Changing an antibody against a DUF3870 domain-containing protein

The target is a DUF3870 domain-containing protein from Bacillota: MTQAPQSSKLGHRTATGVISVKYESAYFCGYAKLPSALPTTVTNSGLTLGLLLELETGTILDASVTLLSELAIKMVKSYVIGKNIVDDYESISQEVLYRHQGVAAKPIIKALTDIRRAYIEYMEKNSFFLRS

The starting antibody Fv, numbered sequentially along each chain: VH: DVQLQESGPSLVKPSQTLSLTCSVTGDSITLYRWSWIRKFPGNRLEYMGFVLGKAITHYNPSLKSRISITRDTSKNQYYLDLNSVTTEDTATYYCANKGPEYWGQGTLVTVSA VL: DIVLTQSPATLSVTPGNSVSLSCRASQSVYRNLHWYQQKSHESPRLLIKYASTLQSGIPSRFSGSGSGTDFTLSINSVETEDFGMYFCQQSYGSIRTFGGGTKLEIK

Backbone model:
């Protein structure tokens, strides 16, 4: 059972008293090609996974994915929301491989890998914005 | 299968720097959060801090002026330096990955005159 | 720092009975609460992540519940290998903290 990200977590971080130039979260996305394996109405060969990350911790606050099925979108959100992009990368990847049977599993993992790399690089370049 | 092993002195005198090494096999230290945690006599655990990626570090505020966590990716090792130790720093020191998930065996460090 | 208060400090139980261990956070940690077991002469072992997710290799008699500030680790039909220390740990705050632990011992 998947729950939406808790908005109170963001609200507490964005309350008055936080320095206005400090960012608490940011959107990261990864792209991967989808195999064109089925004679369907889907002709788009790309998958975009988007994650809203809490910058200080790497917690995944929300997610989006460019899949057509509402159920597939719900499942992908359930794999990632509430987890940590760094600490839980392997367990998320294993959950996707086990539970997301179909052509999108490896593309989702590739996009996830790209997001993890982007997050670490962003934090290394932008640590000034996160210090108190 | 990742394995972590702590090494370093088991006895340190007050005012000296406690220096420990964590040797990691079975995975690259560039991929995860790599932490130091200590367990005091009386079974209290304290998360000391971590290193992540190339240069990201974060330390427990209670230790901030005394602690340094560094790494050497060519040796697949990361390190703890704790300056100006006192007898209150006597503890079993663990290295660990991720949140933490896998822990080393632990090494007892006694701070005694 | 987010303080985690575990109760009871010591819990004596006869094998075969069920127990519940409490962890209370000084502020909401949402579901970012994890449970560890440490037996004598061993390193801590992760049992439960994110309040309720049982880790691979952990017996199904262990379960976790809760969110926000109140969390419970339950052990159904305690076995002799279950005796030892149990710690909760939060990963919501900027620095991770542990509870003071509950010692599970034979009655």
């Amino acid at each position: 059972m998947t729950q939406a990200p808790q908005s109170s977590k963001l609200g507490h971080r964005t309350a008055t008293g936080v320095i206005s130039v400090k960012y608490e979260s940011a959107y990261f996305c990864g792209y991967a090609k989808l195999p064109s394996a089925l004679p369907t109405t889907v002709t788009n060969s790309g998958l975009t996974l988007g994650l809203l990350l809490e910058l200080e911790t790497g917690t995944i606050l929300d997610a989006s994915v460019t899949l057509l099925s509402e159920l597939a979108i719900k499942m992908v959100k359930s794999y990632v929301i509430g987890k940590n992009i760094v600490d839980d990368y392997e367990s998320i990847s294993q959950e996707v491989l086990y539970r997301h049977q179909g052509v999108a599993a490896k593309p989702i993992i590739k996009a996830l890998t790209d997001i993890r790399r982007a997050y670490i690089e962003y934090m290394e370049k932008n640590s000034f914005f996160l210090r108190s | 299968d990742v394995q972590l092993q702590e090494s370093g002195p088991s006895l340190v005198k007050p005012s000296q720097t406690l220096s420990l090494t964590c040797s990691v096999t079975g995975d690259s230290i560039t991929l995860y959060r790599w932490s130091w945690i200590r367990k005091f006599p009386g079974n209290r655990l304290e998360y000391m801090g971590f290193v992540l990626g190339k240069a990201i570090t974060h330390y427990n505020p209670s230790l901030k002026s005394r602690i340094s966590i560094t790494r050497d990716t060519s040796k697949n090792q990361y390190y703890l330096d704790l300056n100006s130790v006192t007898t209150e720093d006597t503890a079993t020191y663990y290295c660990a990955n991720k949140g933490p998930e896998y822990w080393g065996q632990g090494t007892l460090v006694t701070v005694s005159a | 720092d987010i303080v985690l208060t575990q109760s009871p400090a010591t819990l004596s139980v006869t094998p075969g009975n069920s127990v519940s261990l409490s962890c209370r956070a000084s502020q909401s940690v949402y579901r970012n609460l994890h449970w560890y077991q440490q037996k004598s002469h061993e390193s801590p072992r992760l049992l439960i992540k994110y309040a309720s997710t049982l880790q691979s290799g952990i017996p199904s008699r262990f379960s976790g519940s809760g969110s926000g500030t109140d969390f419970t680790l339950s052990i159904n039909s305690v076995e002799t290998e279950d005796f030892g220390m149990y710690f909760c740990q939060q990963s919501y705050g900027s620095i991770r903290t542990f509870g003071g632990g509950t010692k599970l011992e034979i009655k």

All structures and outcomes here are computed predictions, not measurements.

H:Lys54 in CDR-H2 rests against Glu124 on a target helix and hydrogen-bonds to it through its own backbone (H: and L: mark the antibody's heavy and light chains; target residues have no prefix). Is the target predicted to be bound less tightly after H:Lys54→Ser?

Result: Yes, far less tightly. No reliable pose emerges. Serine could still make the backbone bond, so lysine's reach or charge probably matters.

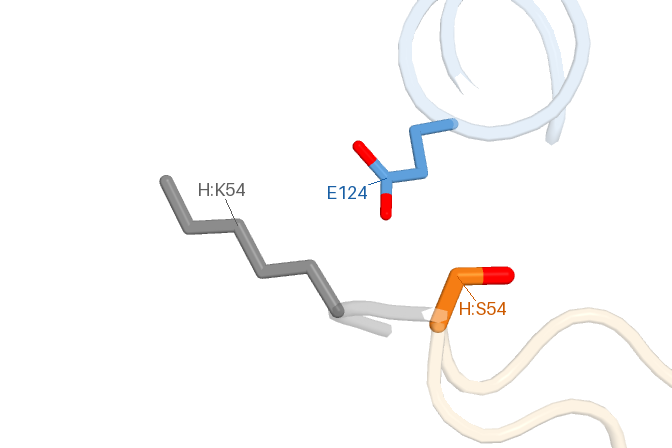
H:Lys54→Ser beside Glu124, with the old side chain gray, the new one orange and the target blue. The close-ups each come from a single predicted structure, whose polar contacts are dashed; the discussion ignores those that don't recur across predictions.

H:Leu31 in CDR-H1 makes a backbone hydrogen bond to Arg116. Is predicted binding impaired by H:Leu31→Val?

Result: Yes, impaired. Valine only grazes Arg116, perhaps because branching close to the backbone disturbs the bond's geometry.

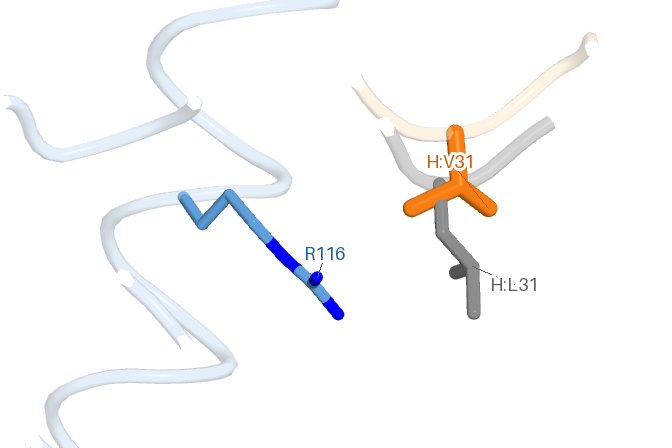
H:Leu31→Val beside Arg116.

H:Arg33 in CDR-H1 forms a salt bridge with Asp87 and hydrogen-bonds to Thr57's backbone. Would you estimate that H:Arg33→Lys strengthens, weakens or preserves binding?

Result: Weakens, by this estimate. Lysine still touches both, but the pose shifts, losing the Asp87 salt bridge and the one between framework L:Lys49 and Asp88. Arginine's broader charged head may position these loops better.

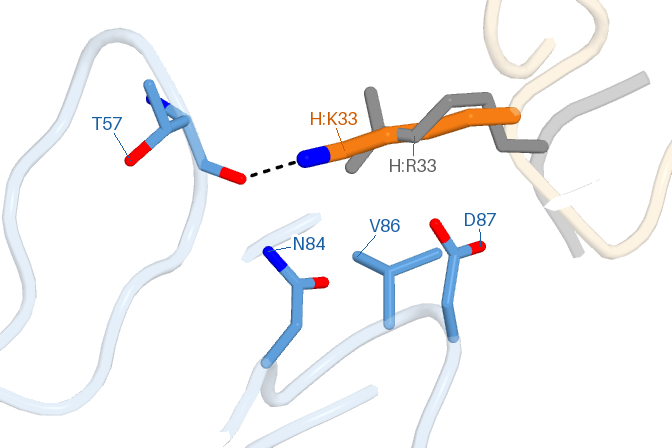
H:Arg33→Lys with Thr57 and Asp87.

L:Tyr50 in CDR-L2 lies against Lys83 and Asp88, hydrogen-bonding to the latter. Quick check on L:Tyr50→Trp: predicted gain, loss or wash?

Result: Loss. The pose moves, and tryptophan meets Gly82 and Lys83 but leaves Asp88. Tyrosine's size and hydroxyl seem better suited to this loop.

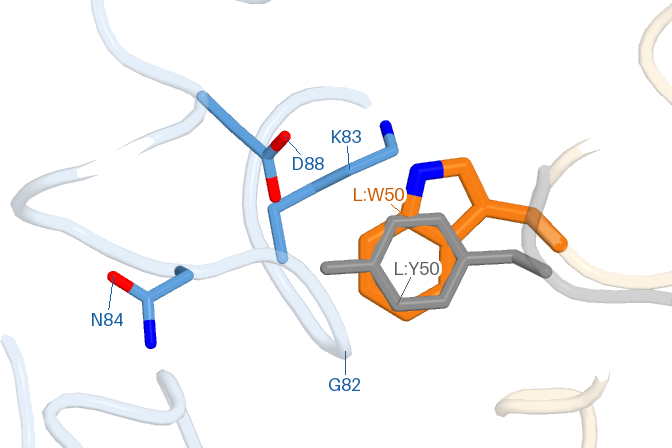
L:Tyr50→Trp with Gly82, Lys83 and Asp88.

H:Ile56 in CDR-H2 sits against the helix at Met123 and Glu124. Should we expect a looser hold after H:Ile56→Met?

Result: Yes, looser. Methionine keeps only Met123 and the pose shifts; a flexible chain may brace the helix poorly. The starting design remains the incumbent.

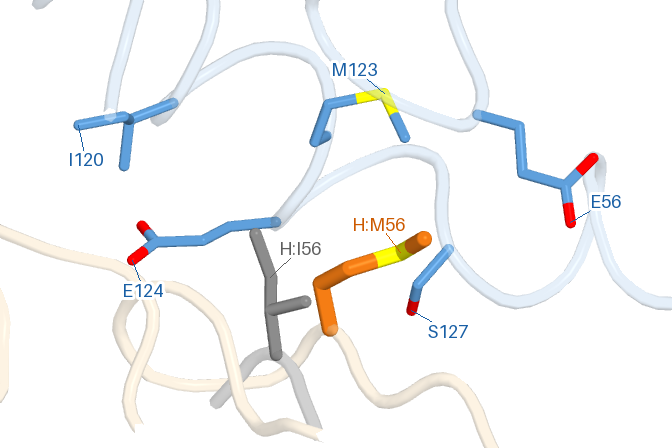
H:Ile56→Met with Met123 and Glu124.

H:Tyr32 in CDR-H1 leans on Glu90 and hydrogen-bonds to it. Does H:Tyr32→Trp impair modelled binding?

Result: Not at all; it's enhanced, and this becomes the incumbent. Tryptophan spreads across Val86, Asp87, Tyr89, Glu90 and Arg116. The broader packing apparently outweighs the lost hydrogen bond.

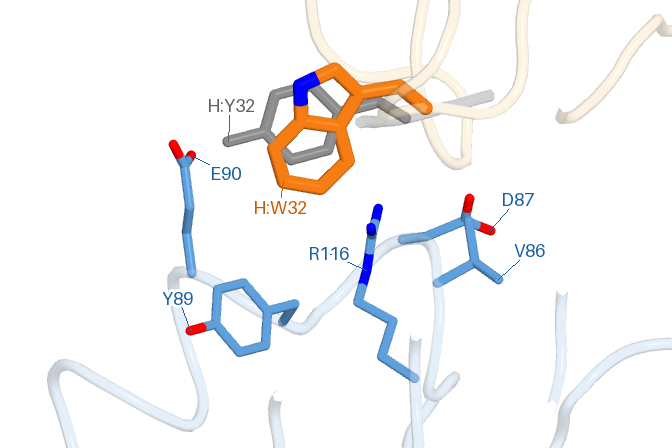
H:Tyr32→Trp among Val86, Asp87, Tyr89, Glu90 and Arg116.

The next step combines H:Trp32→Val and H:Arg33→Lys, at the contacts just described, with H:Ala55→Arg, where alanine brushes Glu124, and L:Tyr30→Asn, which has no lasting contact. Is binding predicted to strengthen, weaken or hold?

Result: It weakens sharply. Valine only skims Val86 and Arg116, and the other new side chains add no contact. H:Lys33 keeps its salt bridge this time, but L:Lys49 again loses its own. Removing the ring is a plausible cause, though not isolated.

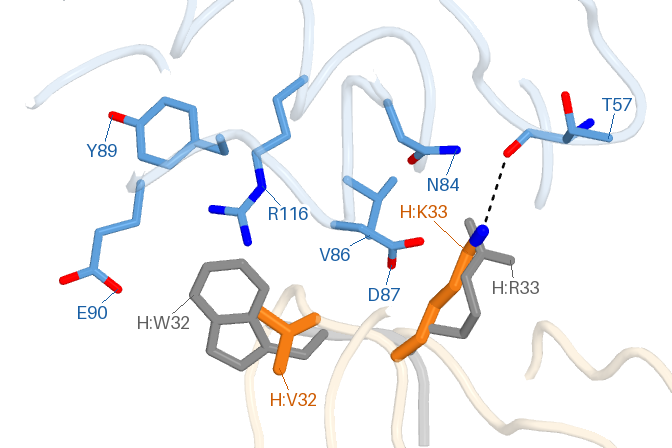
H:Arg33→Lys and H:Trp32→Val with Thr57, Val86, Asp87 and Arg116.

H:His58 in CDR-H2 hardly reaches Glu56, on a target loop. Is H:His58→Arg a computed gain, loss or wash?

Result: Gain, and a new incumbent. Arginine forms a salt bridge with Glu56, which likely outweighs having the like-charged Arg131 nearby. H:Ala55 also gains a backbone hydrogen bond to Arg131, and L:Ser94 settles against Glu56.

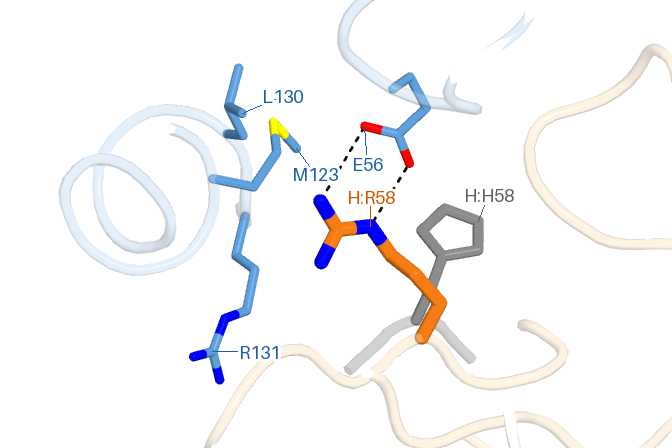
H:His58→Arg with Glu56 and Arg131.

H:Ile56 still contacts Met123 and Glu124. Is the target predicted to be held less tightly after H:Ile56→Phe?

Result: No, more tightly, so the change is kept. The ring covers Met123 and Ser127, H:Leu31 and H:Leu52 reach Ile120, and H:Arg58 hydrogen-bonds to Ser127's backbone, although H:Ala55 loses its bond. A rigid, flat, nonpolar side chain seems to seat the loop better on this helix.

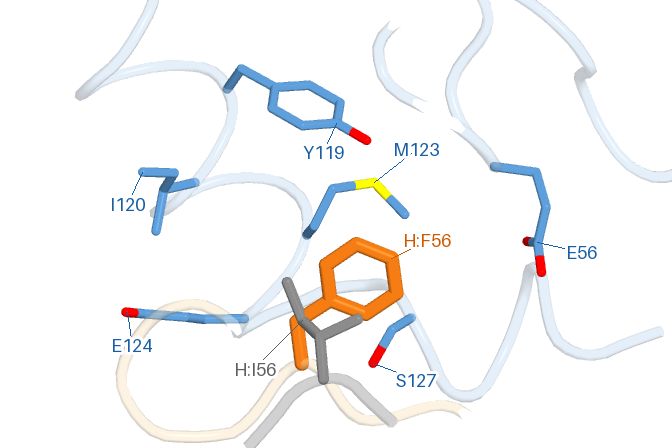
H:Ile56→Phe with Ile120, Met123, Glu124 and Ser127.

H:Leu52 touches Val86 and Ile120, H:Gly99 grazes Asp87, L:Tyr50 holds Lys83 and Asp88, and L:Arg96 forms a salt bridge with Asp87. Is predicted binding impaired by H:Leu52→Phe, H:Gly99→Leu, L:Tyr50→Arg and L:Arg96→Thr together?

Result: Yes, severely. The model finds no convincing arrangement. Crowding and lost polar contacts are both possible, but no single change can be blamed.

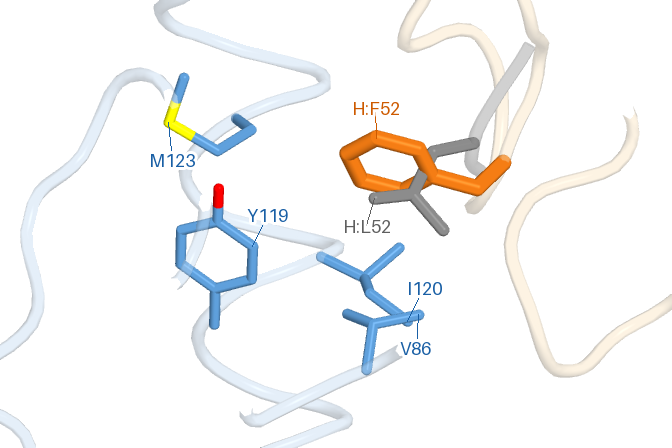
H:Leu52→Phe overlaid on the earlier pose, near Val86 and Ile120.

Another step alters H:Leu52 and L:Tyr50, along with L:Arg31, which meets Thr2, and L:Ser94, which meets Glu56. Would you expect H:Leu52→Val, L:Arg31→Trp, L:Tyr50→Phe and L:Ser94→Ile to strengthen, weaken or preserve binding?

Result: They greatly weaken it, by this estimate. The pose is uncertain, leaving no contacts to explain why. Phenylalanine lacks the hydroxyl that bonded to Asp88, but that is only one suspect.

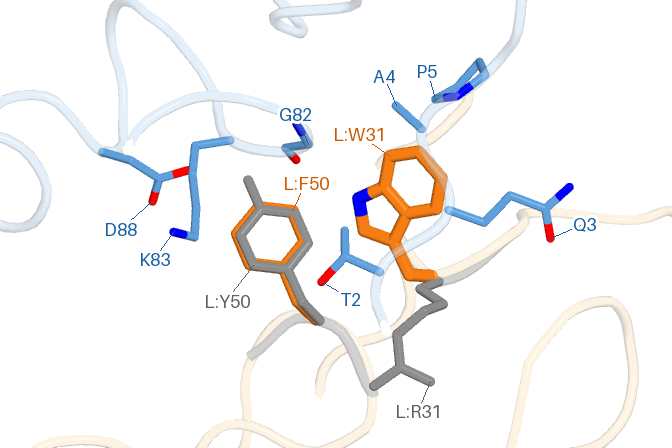
L:Tyr50→Phe and L:Arg31→Trp overlaid on the earlier pose, near Thr2, Lys83 and Asp88.

H:Phe56 covers Met123 and Ser127, H:Arg58 engages Glu56, Ser127 and Arg131, and L:Arg31 and L:Ser94 touch Thr2 and Glu56 respectively. What about H:Phe56→Tyr, H:Arg58→Ser, L:Arg31→Pro and L:Ser94→Asp: predicted gain, loss or wash?

Result: A large loss. Tyrosine keeps the ring's contacts and adds Leu130, but serine and proline fall away from the target. Glu56 loses its salt bridge and acquires an acidic neighbor, a likely combined penalty.

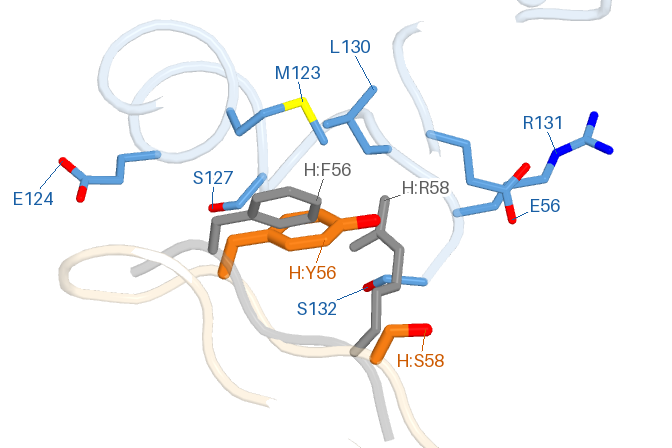
H:Phe56→Tyr and H:Arg58→Ser with Glu56, Met123, Ser127, Leu130 and Arg131.

H:Gly53 lightly touches Ile120 and Glu124, next to H:Leu52's contacts with Val86 and Ile120; H:Gly99 and L:Tyr50 lie along the loop carrying Asp87 and Asp88. Is the modelled hold looser after H:Leu52→Asn, H:Gly53→Pro, H:Gly99→Tyr and L:Tyr50→Val?

Result: Yes, much looser, with no dependable pose. Replacing glycines may strain the loops, and nonpolar packing may suffer, but these effects cannot be separated.

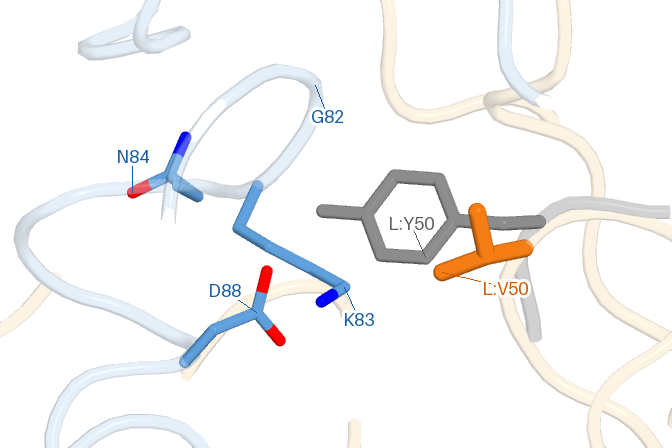
L:Tyr50→Val overlaid on the earlier pose, near Lys83 and Asp88.

H:Lys98 in CDR-H3 rests on Asp87 and forms a salt bridge with Glu90. Does H:Lys98→Arg impair predicted binding?

Result: No, it's roughly preserved, and the incumbent stays. Arginine leaves Asp87 but keeps the Glu90 bridge, suggesting that either positive residue serves.

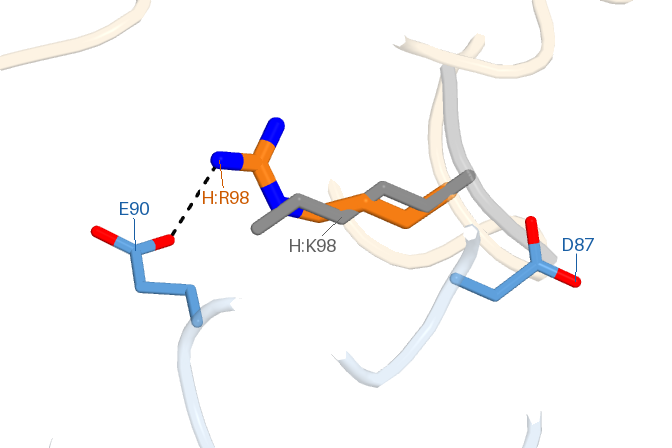
H:Lys98→Arg with Asp87 and Glu90.

H:Phe56 lies over Met123 and Ser127. By your estimate, does H:Phe56→Lys strengthen, weaken or preserve binding?

Result: The prediction is much weaker. Lysine retains only Met123, while the neighboring Ile120 contacts and H:Arg58's bond to Ser127 vanish. As with methionine, a flexible chain seems a poor support here.

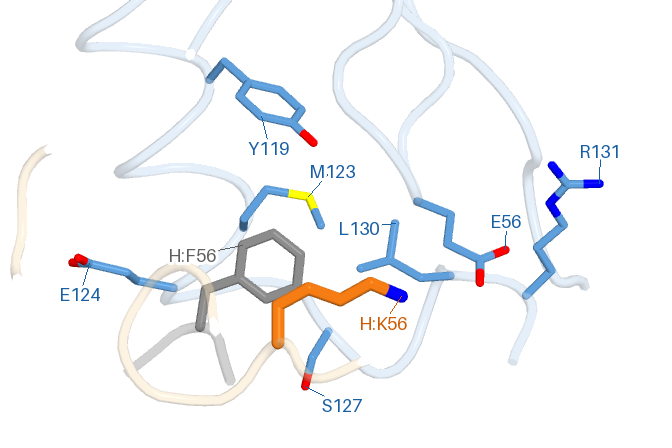
H:Phe56→Lys with Met123 and Ser127.

H:Trp34 has no persistent target contact, H:Lys98 pairs with Glu90, and in CDR-L3, L:Tyr92 brushes Pro5 and Thr57 while L:Arg96 pairs with Asp87. Are H:Trp34→His, H:Lys98→Arg, L:Tyr92→Arg and L:Arg96→Lys together a computed gain, loss or wash?

Result: Gain, and all are kept. L:Arg92 forms a salt bridge with Glu54 on a target strand, L:Ser94 hydrogen-bonds to Glu56, and H:Arg98 holds Glu90. Neither H:His34 nor L:Lys96 steadily touches the target, and H:Leu31 leaves Ile120. The new Glu54 pairing may help, but only H:Lys98→Arg was tried alone, to little effect.

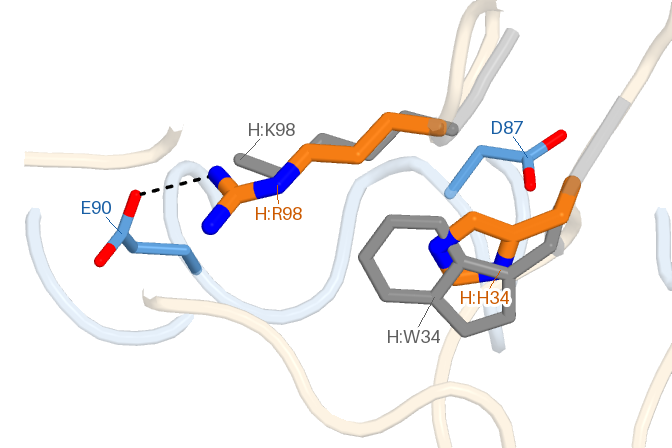
H:Lys98→Arg and H:Trp34→His with Asp87 and Glu90.

This is the best design overall, with a confidently modelled interface and far better predicted binding than the start: VH: DVQLQESGPSLVKPSQTLSLTCSVTGDSITLWRHSWIRKFPGNRLEYMGFVLGKAFTRYNPSLKSRISITRDTSKNQYYLDLNSVTTEDTATYYCANRGPEYWGQGTLVTVSA VL: DIVLTQSPATLSVTPGNSVSLSCRASQSVYRNLHWYQQKSHESPRLLIKYASTLQSGIPSRFSGSGSGTDFTLSINSVETEDFGMYFCQQSRGSIKTFGGGTKLEIK

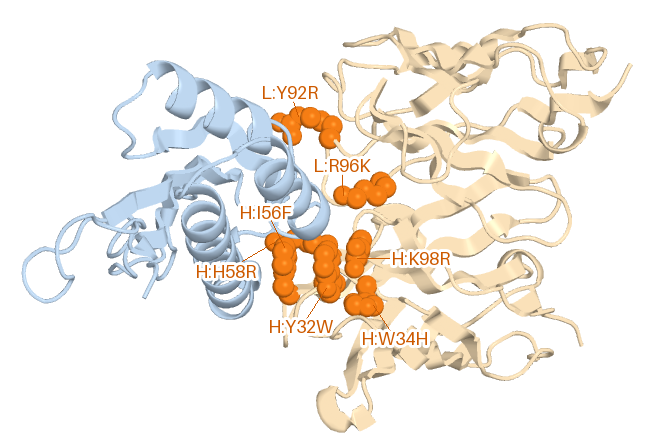
The final complex, with the target pale blue, the antibody pale orange and changed side chains as orange spheres.

Against this target, the predictions favor positive side chains facing its acidic residues: H:Arg33 at Asp87, H:Arg58 at Glu56, and lysine or arginine at H:98 for Glu90. L:Lys49 at Asp88 and L:Arg92 at Glu54 fit the pattern, though neither was tested alone, while L:Arg96's bridge appears dispensable.

They also favor broad rings, with H:Trp32 over Val86 and Tyr89 and H:Phe56 along Met123 and Ser127. H:Leu31 at Arg116, H:Lys54 at Glu124 and L:Tyr50 at Asp88 are worth keeping. So, less certainly, is H:Leu52 against Val86 and Ile120, which was only ever replaced alongside other residues.

The predictions argue against flexible chains at H:56, shortening H:Lys54, swapping H:Arg33 for lysine, enlarging L:Tyr50 and, more tentatively, placing an acid beside Glu56.